Substitutions in a minibinder against a Porphyromonas polyketide cyclase/dehydrase

The surface this binder covers is made of loops, neighbouring strands and a short stretch of helix, with nonpolar side chains bordered by charged ones. It belongs to a polyketide cyclase/dehydrase from Porphyromonas, and the binder is a helical protein of 68 residues. Every structure and every effect on binding described here comes from computation, not from experiment.

Target sequence: MSDFRSKKVGIDTSCEAVFAKLSNLENLRSLAPLAESKGIEIKDITSDSCSLCVPKVGDIALSVEKRVPHSLIRLVGQTVLTSSLSIEIQLSSEEESSTGLVLLLDADIPFFARMMVEKPLKEGLDKVAEMLTKVQYT

Starting binder: NLSEDERRAARRQRAEDLREFRRLMERLAEKKKHRKAIERIVSEFAGTDDPEVMRELLEEARRILRND

The predicted pose of the binder on its target:
Amino acid sequence: MSDFRSKKVGIDTSCEAVFAKLSNLENLRSLAPLAESKGIEIKDITSDSCSLCVPKVGDIALSVEKRVPHSLIRLVGQTVLTSSLSIEIQLSSEEESSTGLVLLLDADIPFFARMMVEKPLKEGLDKVAEMLTKVQYT
Amino acid sequence: NLSEDERRAARRQRAEDLREFRRLMERLAEKKKHRKAIERIVSEFAGTDDPEVMRELLEEARRILRND
Repeated sequence: MSDFRSKKVGIDTSCEAVFAKLSNLENLRSLAPLAESKGIEIKDITSDSCSLCVPKVGDIALSVEKRVPHSLIRLVGQTVLTSSLSIEIQLSSEEESSTGLVLLLDADIPFFARMMVEKPLKEGLDKVAEMLTKVQYT
Repeated sequence: NLSEDERRAARRQRAEDLREFRRLMERLAEKKKHRKAIERIVSEFAGTDDPEVMRELLEEARRILRND
């Protein structure tokens, strides 16, 4: 079992506003051009699901498993390498009206692939966290 | 293009190919001398949706195991 944490990113808006926006994955559609410029394709978007195509990793099918108001959104998923993958969007209240955001990725990566995908997964996770700061939260 | 039965059969075949892929890669990794081949095959397998290409990659992995 491997886990990866993104860098912590700051969003100049409340946890309530960030949670409201990110709870509906349709709101990620506006990031598609930015994601594509970084080599990541976002597709098949619904309010509860999407697919990400990440270099060297391939398609990651994701769906929302749990929403904890103002605090976290947990997604579960699968790839060609594993059917056991989760991503948590963790929100924390910072100084007045701001939010800290961390992504936690947990995946049961087979031994044969670990060295190949660990670095791309961590780098991708950091890129996604940074992209989430570009969402319009108001 | 494809009928519902054909789509269902294709999904079953893809699931079987994914299981076989993981099995073959684990066996290659046990030999500890095929790292480059594993990296290439995994990258190509993850990068294709074409079932024929997927099965060609499986056969390549089988050939490596047979000749080892």

In the starting model, the binder's first helix lies across target loop residues T79, V80, L81 and F112, while its second helix meets target F112 and M116. All substitutions are in the binder. Each mutant is made from, and compared with, the parent sequence, meaning the best design up to that point.

1. A46V changes an alanine in the second helix that only grazes target V57, G58 and V80. The predicted strength of binding grows greatly. The valine packs against target V57, V80 and L81, while binder F21 gains contact with target V80 and binder A29 with target F111. Its extra methyl groups probably fill a nonpolar gap that alanine leaves open. This mutant becomes the parent sequence.

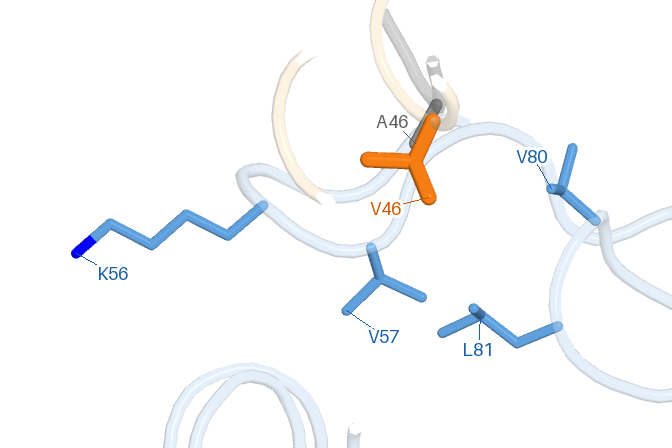
A46V is shown with the old side chain in gray, the new one in orange, and target K56, V57, V80 and L81 in blue. These views use one predicted model apiece and draw its polar contacts as dashes; the text counts only contacts that most of the models share.

2. E26D shortens a first-helix glutamate that rests on target F112. Binding is predicted to weaken, and the parent sequence stands. The aspartate still touches F112, as binder F21 and A29 now do, but F21 leaves target V80. Losing a methylene brings the charge closer to the backbone, which may leave less nonpolar chain to lay against the ring. Aspartate also favors a helix less than glutamate does.

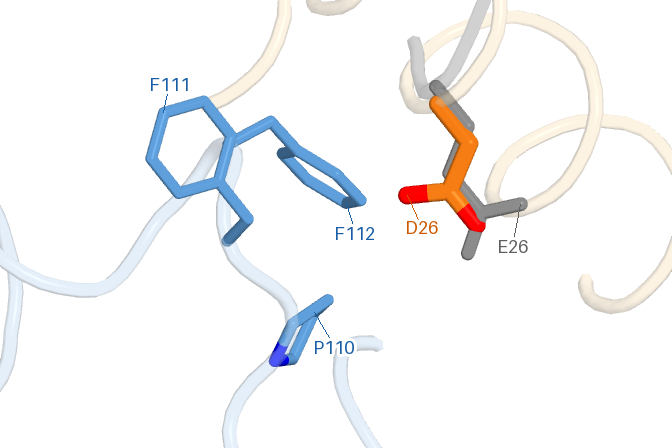
E26D is shown near target P110, F111 and F112.

3. Consider R22I, in the first helix, where arginine hydrogen bonds to the backbone of target T79 and V80 and packs against L81 and T82. The substitution is predicted to hurt binding badly, and it is dropped. The mutant cannot be placed on the target with confidence, so its contacts are unknown. Isoleucine has neither arginine's reach nor a side-chain donor, so losing the hold on the loop backbone is a likely cause.

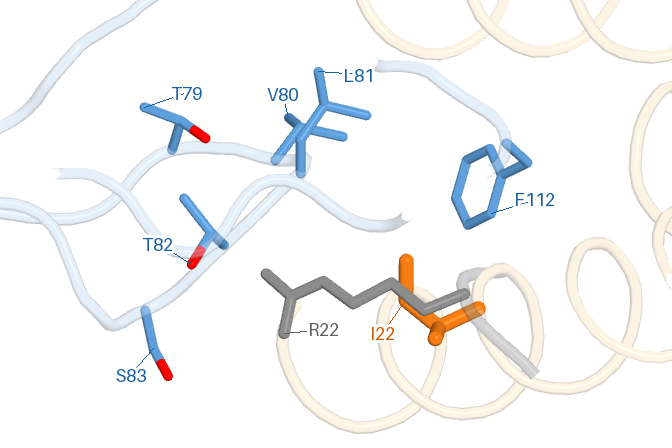
R22I is shown with the mutant laid onto the earlier design's pose, beside target T79, V80, L81, T82 and F112.

4. The first helix is altered by R14I and E26I together. R14 brushes target V80, and E26 lies against target F112. The binder's modelled grip is greatly loosened, and neither substitution is kept. No reliable pose emerges, and the damage cannot be assigned to either position. Adding hydrophobic side chains near a hydrophobic patch evidently does not guarantee a better fit.

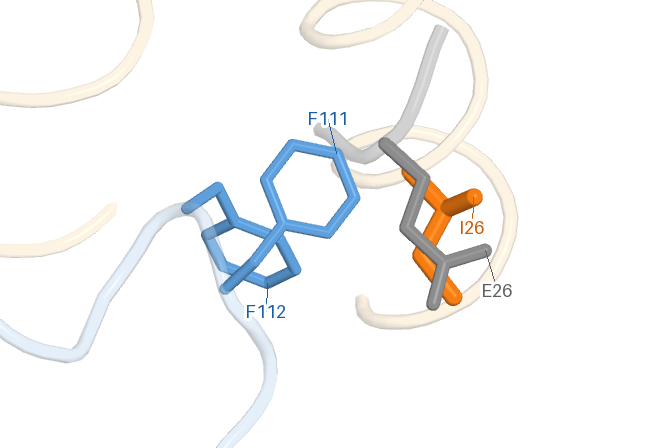
E26I is shown beside target F111 and F112.

5. R14S changes that same arginine alone, with its faint contact to target V80. The expected strength of binding shrinks, so the arginine stays. Serine makes no consistent contact with the target. A larger side chain may help cover the edge of the interface or stabilize the helix, though so light a contact explains little.

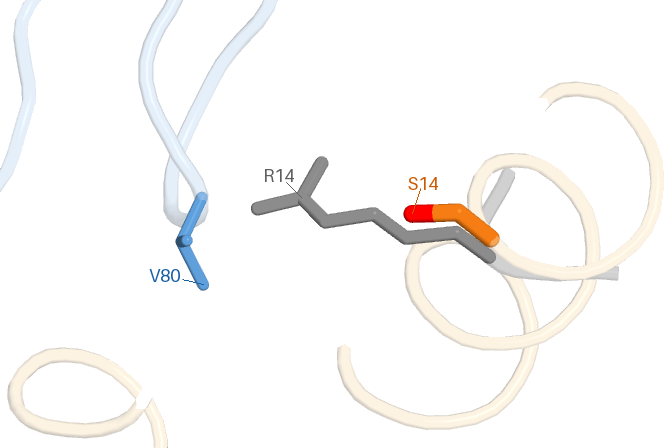
R14S is shown near target V80.

6. L18A trims a first-helix leucine that packs on target V80. The prediction is for improved binding. Alanine still touches V80, and binder D49 gains a salt bridge to target K43. Meanwhile binder F21 loses contact with V80, and binder R22 gives up its hydrogen bond to target T79 and its packing on T82. The binder seems to settle a little differently once leucine's particular shape is gone, but these mixed changes offer no single explanation. L18A joins A46V in the parent sequence.

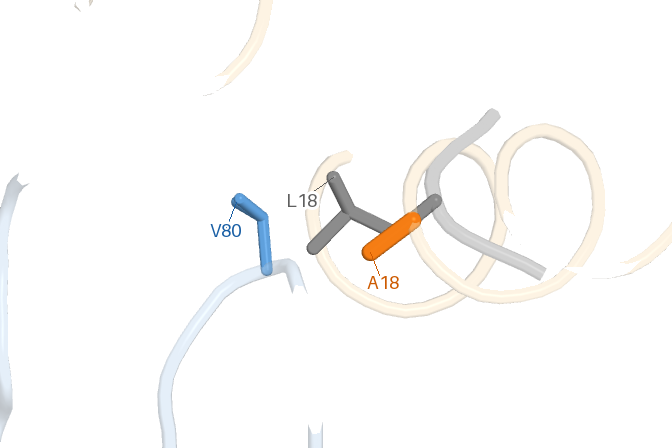
L18A is shown beside target V80.

7. Consider E39Q with D49E. E39, in the second helix, packs on target M116, while D49, in a loop, pairs with target K43 but sits near the like charge of target D59. The pair makes essentially no difference to predicted binding and is not adopted. Glutamine keeps the M116 contact. The new glutamate keeps the salt bridge and remains near D59, and it also approaches target E41. Similar packing and a continuing mix of attraction and repulsion may account for the result.

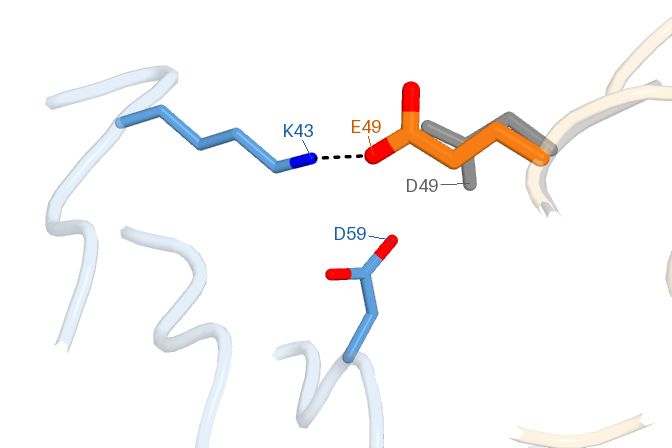
D49E is shown near target K43 and D59.

8. The binder is altered by M25A, which shortens a first-helix methionine lying on target F112. Its predicted grip is loosened, and methionine is retained. Alanine still touches the ring, but presumably covers much less of it than a long, flexible, sulfur-containing side chain can. A contact can survive while its quality declines.

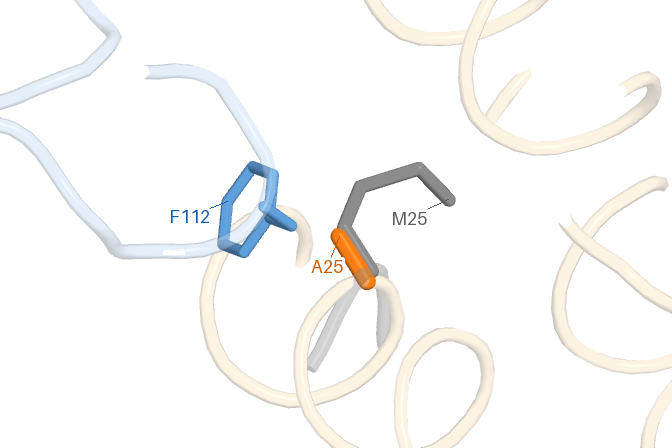
M25A is shown beside target F112.

9. S43D replaces a second-helix serine that only skims target M116. The computed strength of binding holds about steady, and the parent sequence is unchanged. The aspartate forms a salt bridge with target K56, and binder R22 regains its packing on target T82. Charge pairs at the edge of an interface often gain little, because both partners give up interactions with water, and that may apply here.

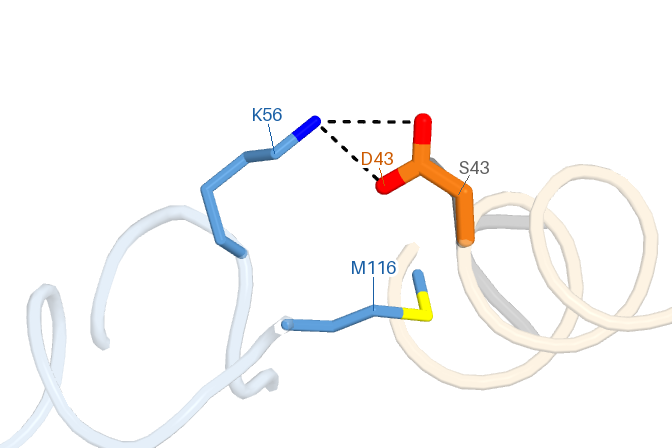
S43D is shown near target K56 and M116.

10. F45E puts a glutamate in place of a second-helix phenylalanine that packs on target V80. The prediction is for far weaker binding, and the substitution is discarded. The model no longer settles on a trustworthy complex. The likely trouble is that a charge replaces a broad nonpolar face beside valine, which cannot compensate it. The ring may also support the binder's own fold.

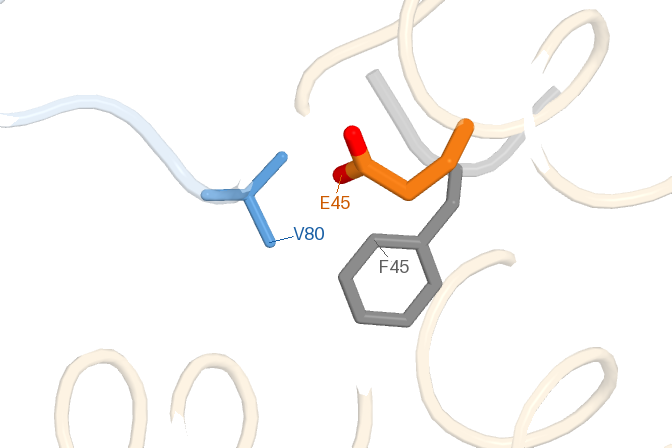
F45E is shown beside target V80.

11. Consider M25T, another substitution of the methionine on target F112. It is predicted to hurt binding severely and is not carried forward. The mutant's position on the target is too uncertain to read contacts from. Like alanine, threonine lacks methionine's reach. It also brings a hydroxyl and a branch next to the backbone that suits helices poorly, which may explain the larger loss.

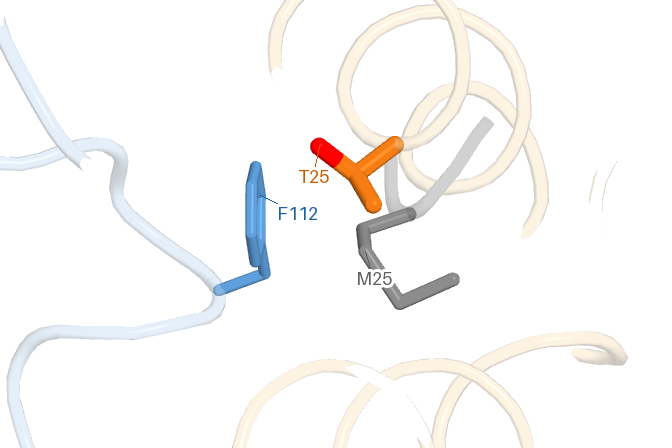
M25T is shown beside target F112.

12. The binder is altered by A18I, which enlarges the alanine touching target V80. Its modelled grip stays much as it was, so alanine remains. Isoleucine also packs on V80. Binder F21 gains contact with target L81 and binder R22 recovers its hydrogen bond to target T79, while the salt bridge from binder D49 to target K43 disappears. Since isoleucine does about as well as alanine, the earlier gain over leucine cannot be simply a matter of smaller size.

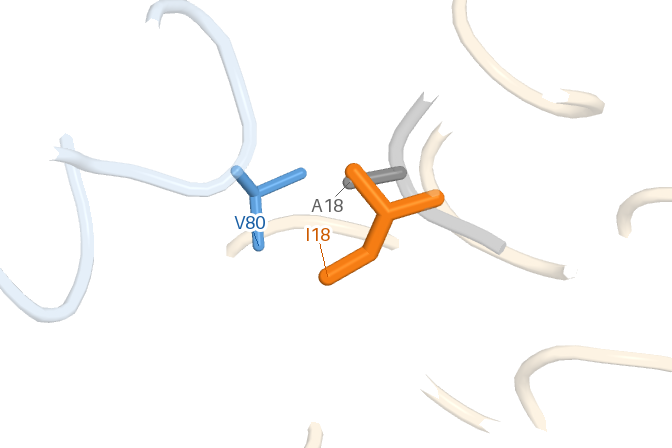
A18I is shown beside target V80.

13. A29M comes with M54V. A29, in the first helix, packs on target F111, and M54, in the third, lightly touches target V80. The predicted strength of binding falls, and both are set aside. The new methionine contacts target F111 and F112, whereas the valine has no lasting contact with the target. Crowding at position 29 or poorer packing around position 54 could be responsible, and this mutant cannot separate them.

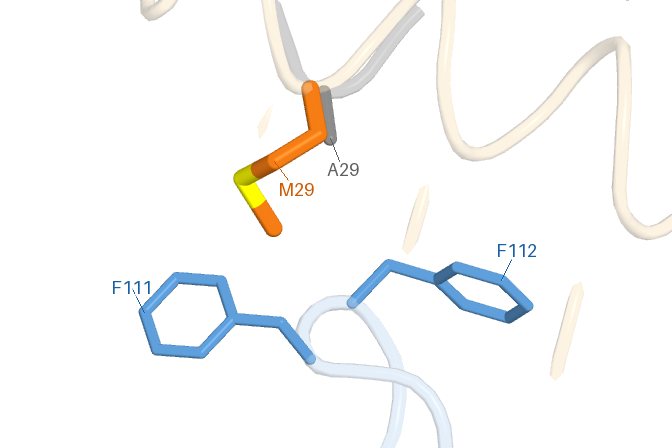
A29M is shown beside target F111 and F112.

14. R14H returns to the arginine that grazes target V80. The prediction is for roughly unchanged binding, and the parent sequence stands. Histidine keeps the faint contact, although binder D49 loses its salt bridge to target K43. Set beside the serine mutant, this suggests that some bulk at position 14 is useful but arginine itself is not required.

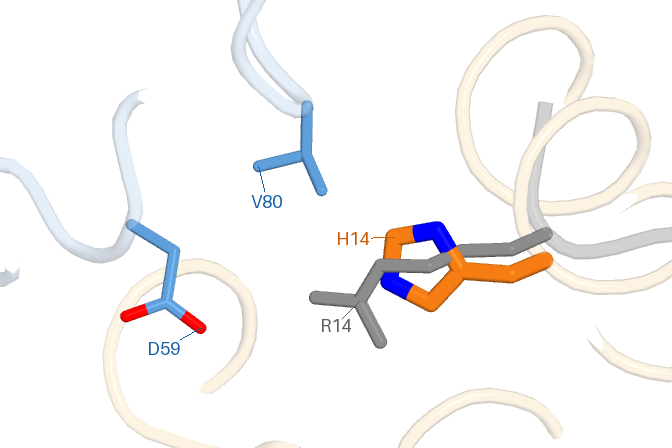
R14H is shown near target D59 and V80.

15. Consider M25L with R63E. M25 rests on target F112, while R63, in the third helix, has no regular contact with the target. Together they are predicted to hurt binding greatly, and neither is kept. Leucine still packs on F112, the glutamate makes no steady contact, and binder D49 loses its pairing with target K43. These contacts do not explain so large a drop. Branched leucine may fit less well than methionine, or the charge reversal may disturb the binder itself.

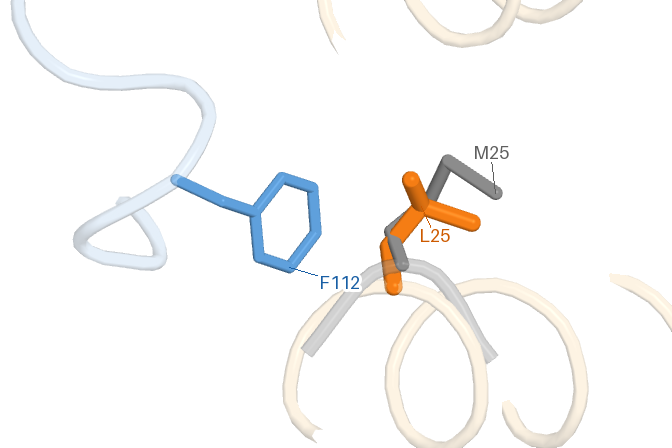
M25L is shown beside target F112.

16. The binder is altered by R22I and F45Y. In this parent sequence, R22 hydrogen bonds to the backbone of target V80 and packs on L81 and F112, while F45 packs on V80. The expected grip is loosened sharply, and the pair is rejected. Isoleucine packs on target L81, P110 and F112, and tyrosine hydrogen bonds to the V80 backbone while packing on V80 and L81. Binder A18 loses contact with V80, and binder D49 with target K43. R22I is very damaging on its own in an earlier parent sequence, so it is the likelier cause. Tyrosine does not rescue it, and its separate effect is unknown.

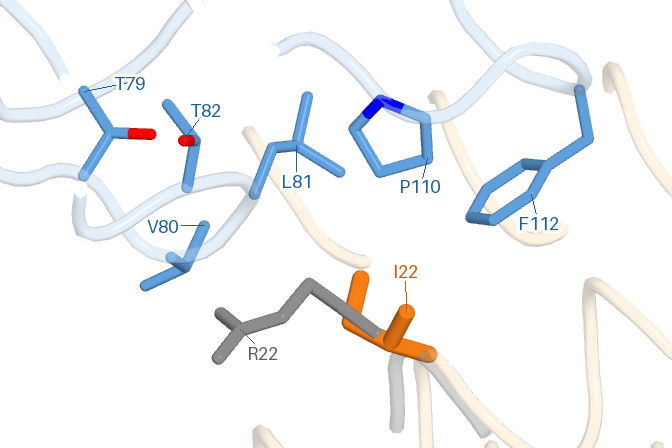
R22I is shown among target T79, V80, L81, T82, P110 and F112.

17. I38V comes with D49N. I38, in the second helix, packs on target F112, and D49 pairs with target K43 while lying close to target D59. The predicted strength of binding grows. Valine keeps the F112 contact, and asparagine only brushes K43 and D59. Removing the repulsion from D59 may outweigh losing the salt bridge, or the smaller valine may fit better against the ring. Neither is tested alone, so the credit belongs to the pair, which is carried forward.

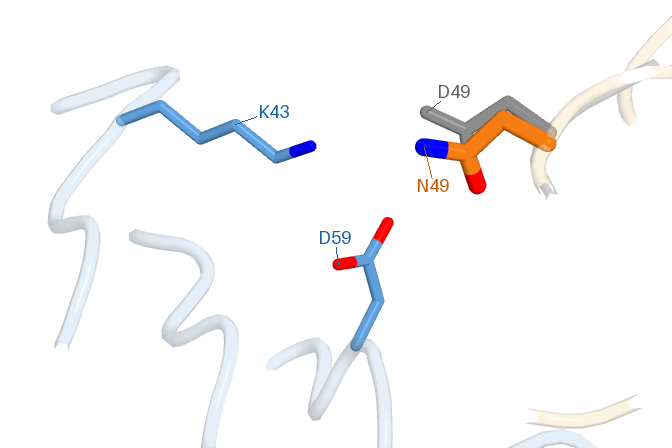
D49N is shown near target K43 and D59.

The best design overall carries L18A, I38V, A46V and D49N. It is predicted to bind far better than the starting binder, and its interface is modelled with confidence.

Final binder: NLSEDERRAARRQRAEDAREFRRLMERLAEKKKHRKAVERIVSEFVGTNDPEVMRELLEEARRILRND

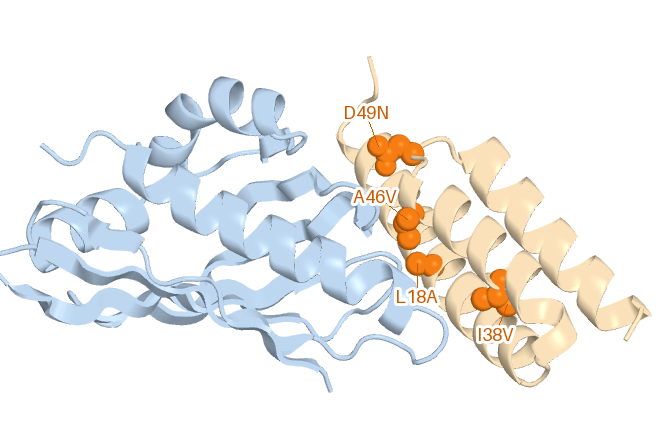
The whole final complex is shown with the target in pale blue, the binder in pale orange, and the side chains that differ from the start as orange spheres.

The predictions favor a binder that fits closely around two nonpolar regions of this target. At target V57, V80 and L81, they favor valine over alanine at binder position 46, phenylalanine over a charged residue at 45, and alanine or isoleucine at 18. Arginine at binder 22 spans the two regions, hydrogen bonding to the V80 backbone and packing on L81 and F112. Around target F111, F112 and M116, the favored arrangement has methionine at binder 25 and glutamate at 26, with A29, V38, E39 and V42 completing the packing. Of these, V42 is never varied, and the others change only in pairs.

At the edges, the predictions favor arginine or histidine over serine at binder 14, and neutral asparagine at 49 when it accompanies V38. Salt bridges to target K43 or K56 bring no clear computed benefit. The changes to avoid are replacing R22 with isoleucine, shortening M25 or E26, and putting a negative charge at position 45.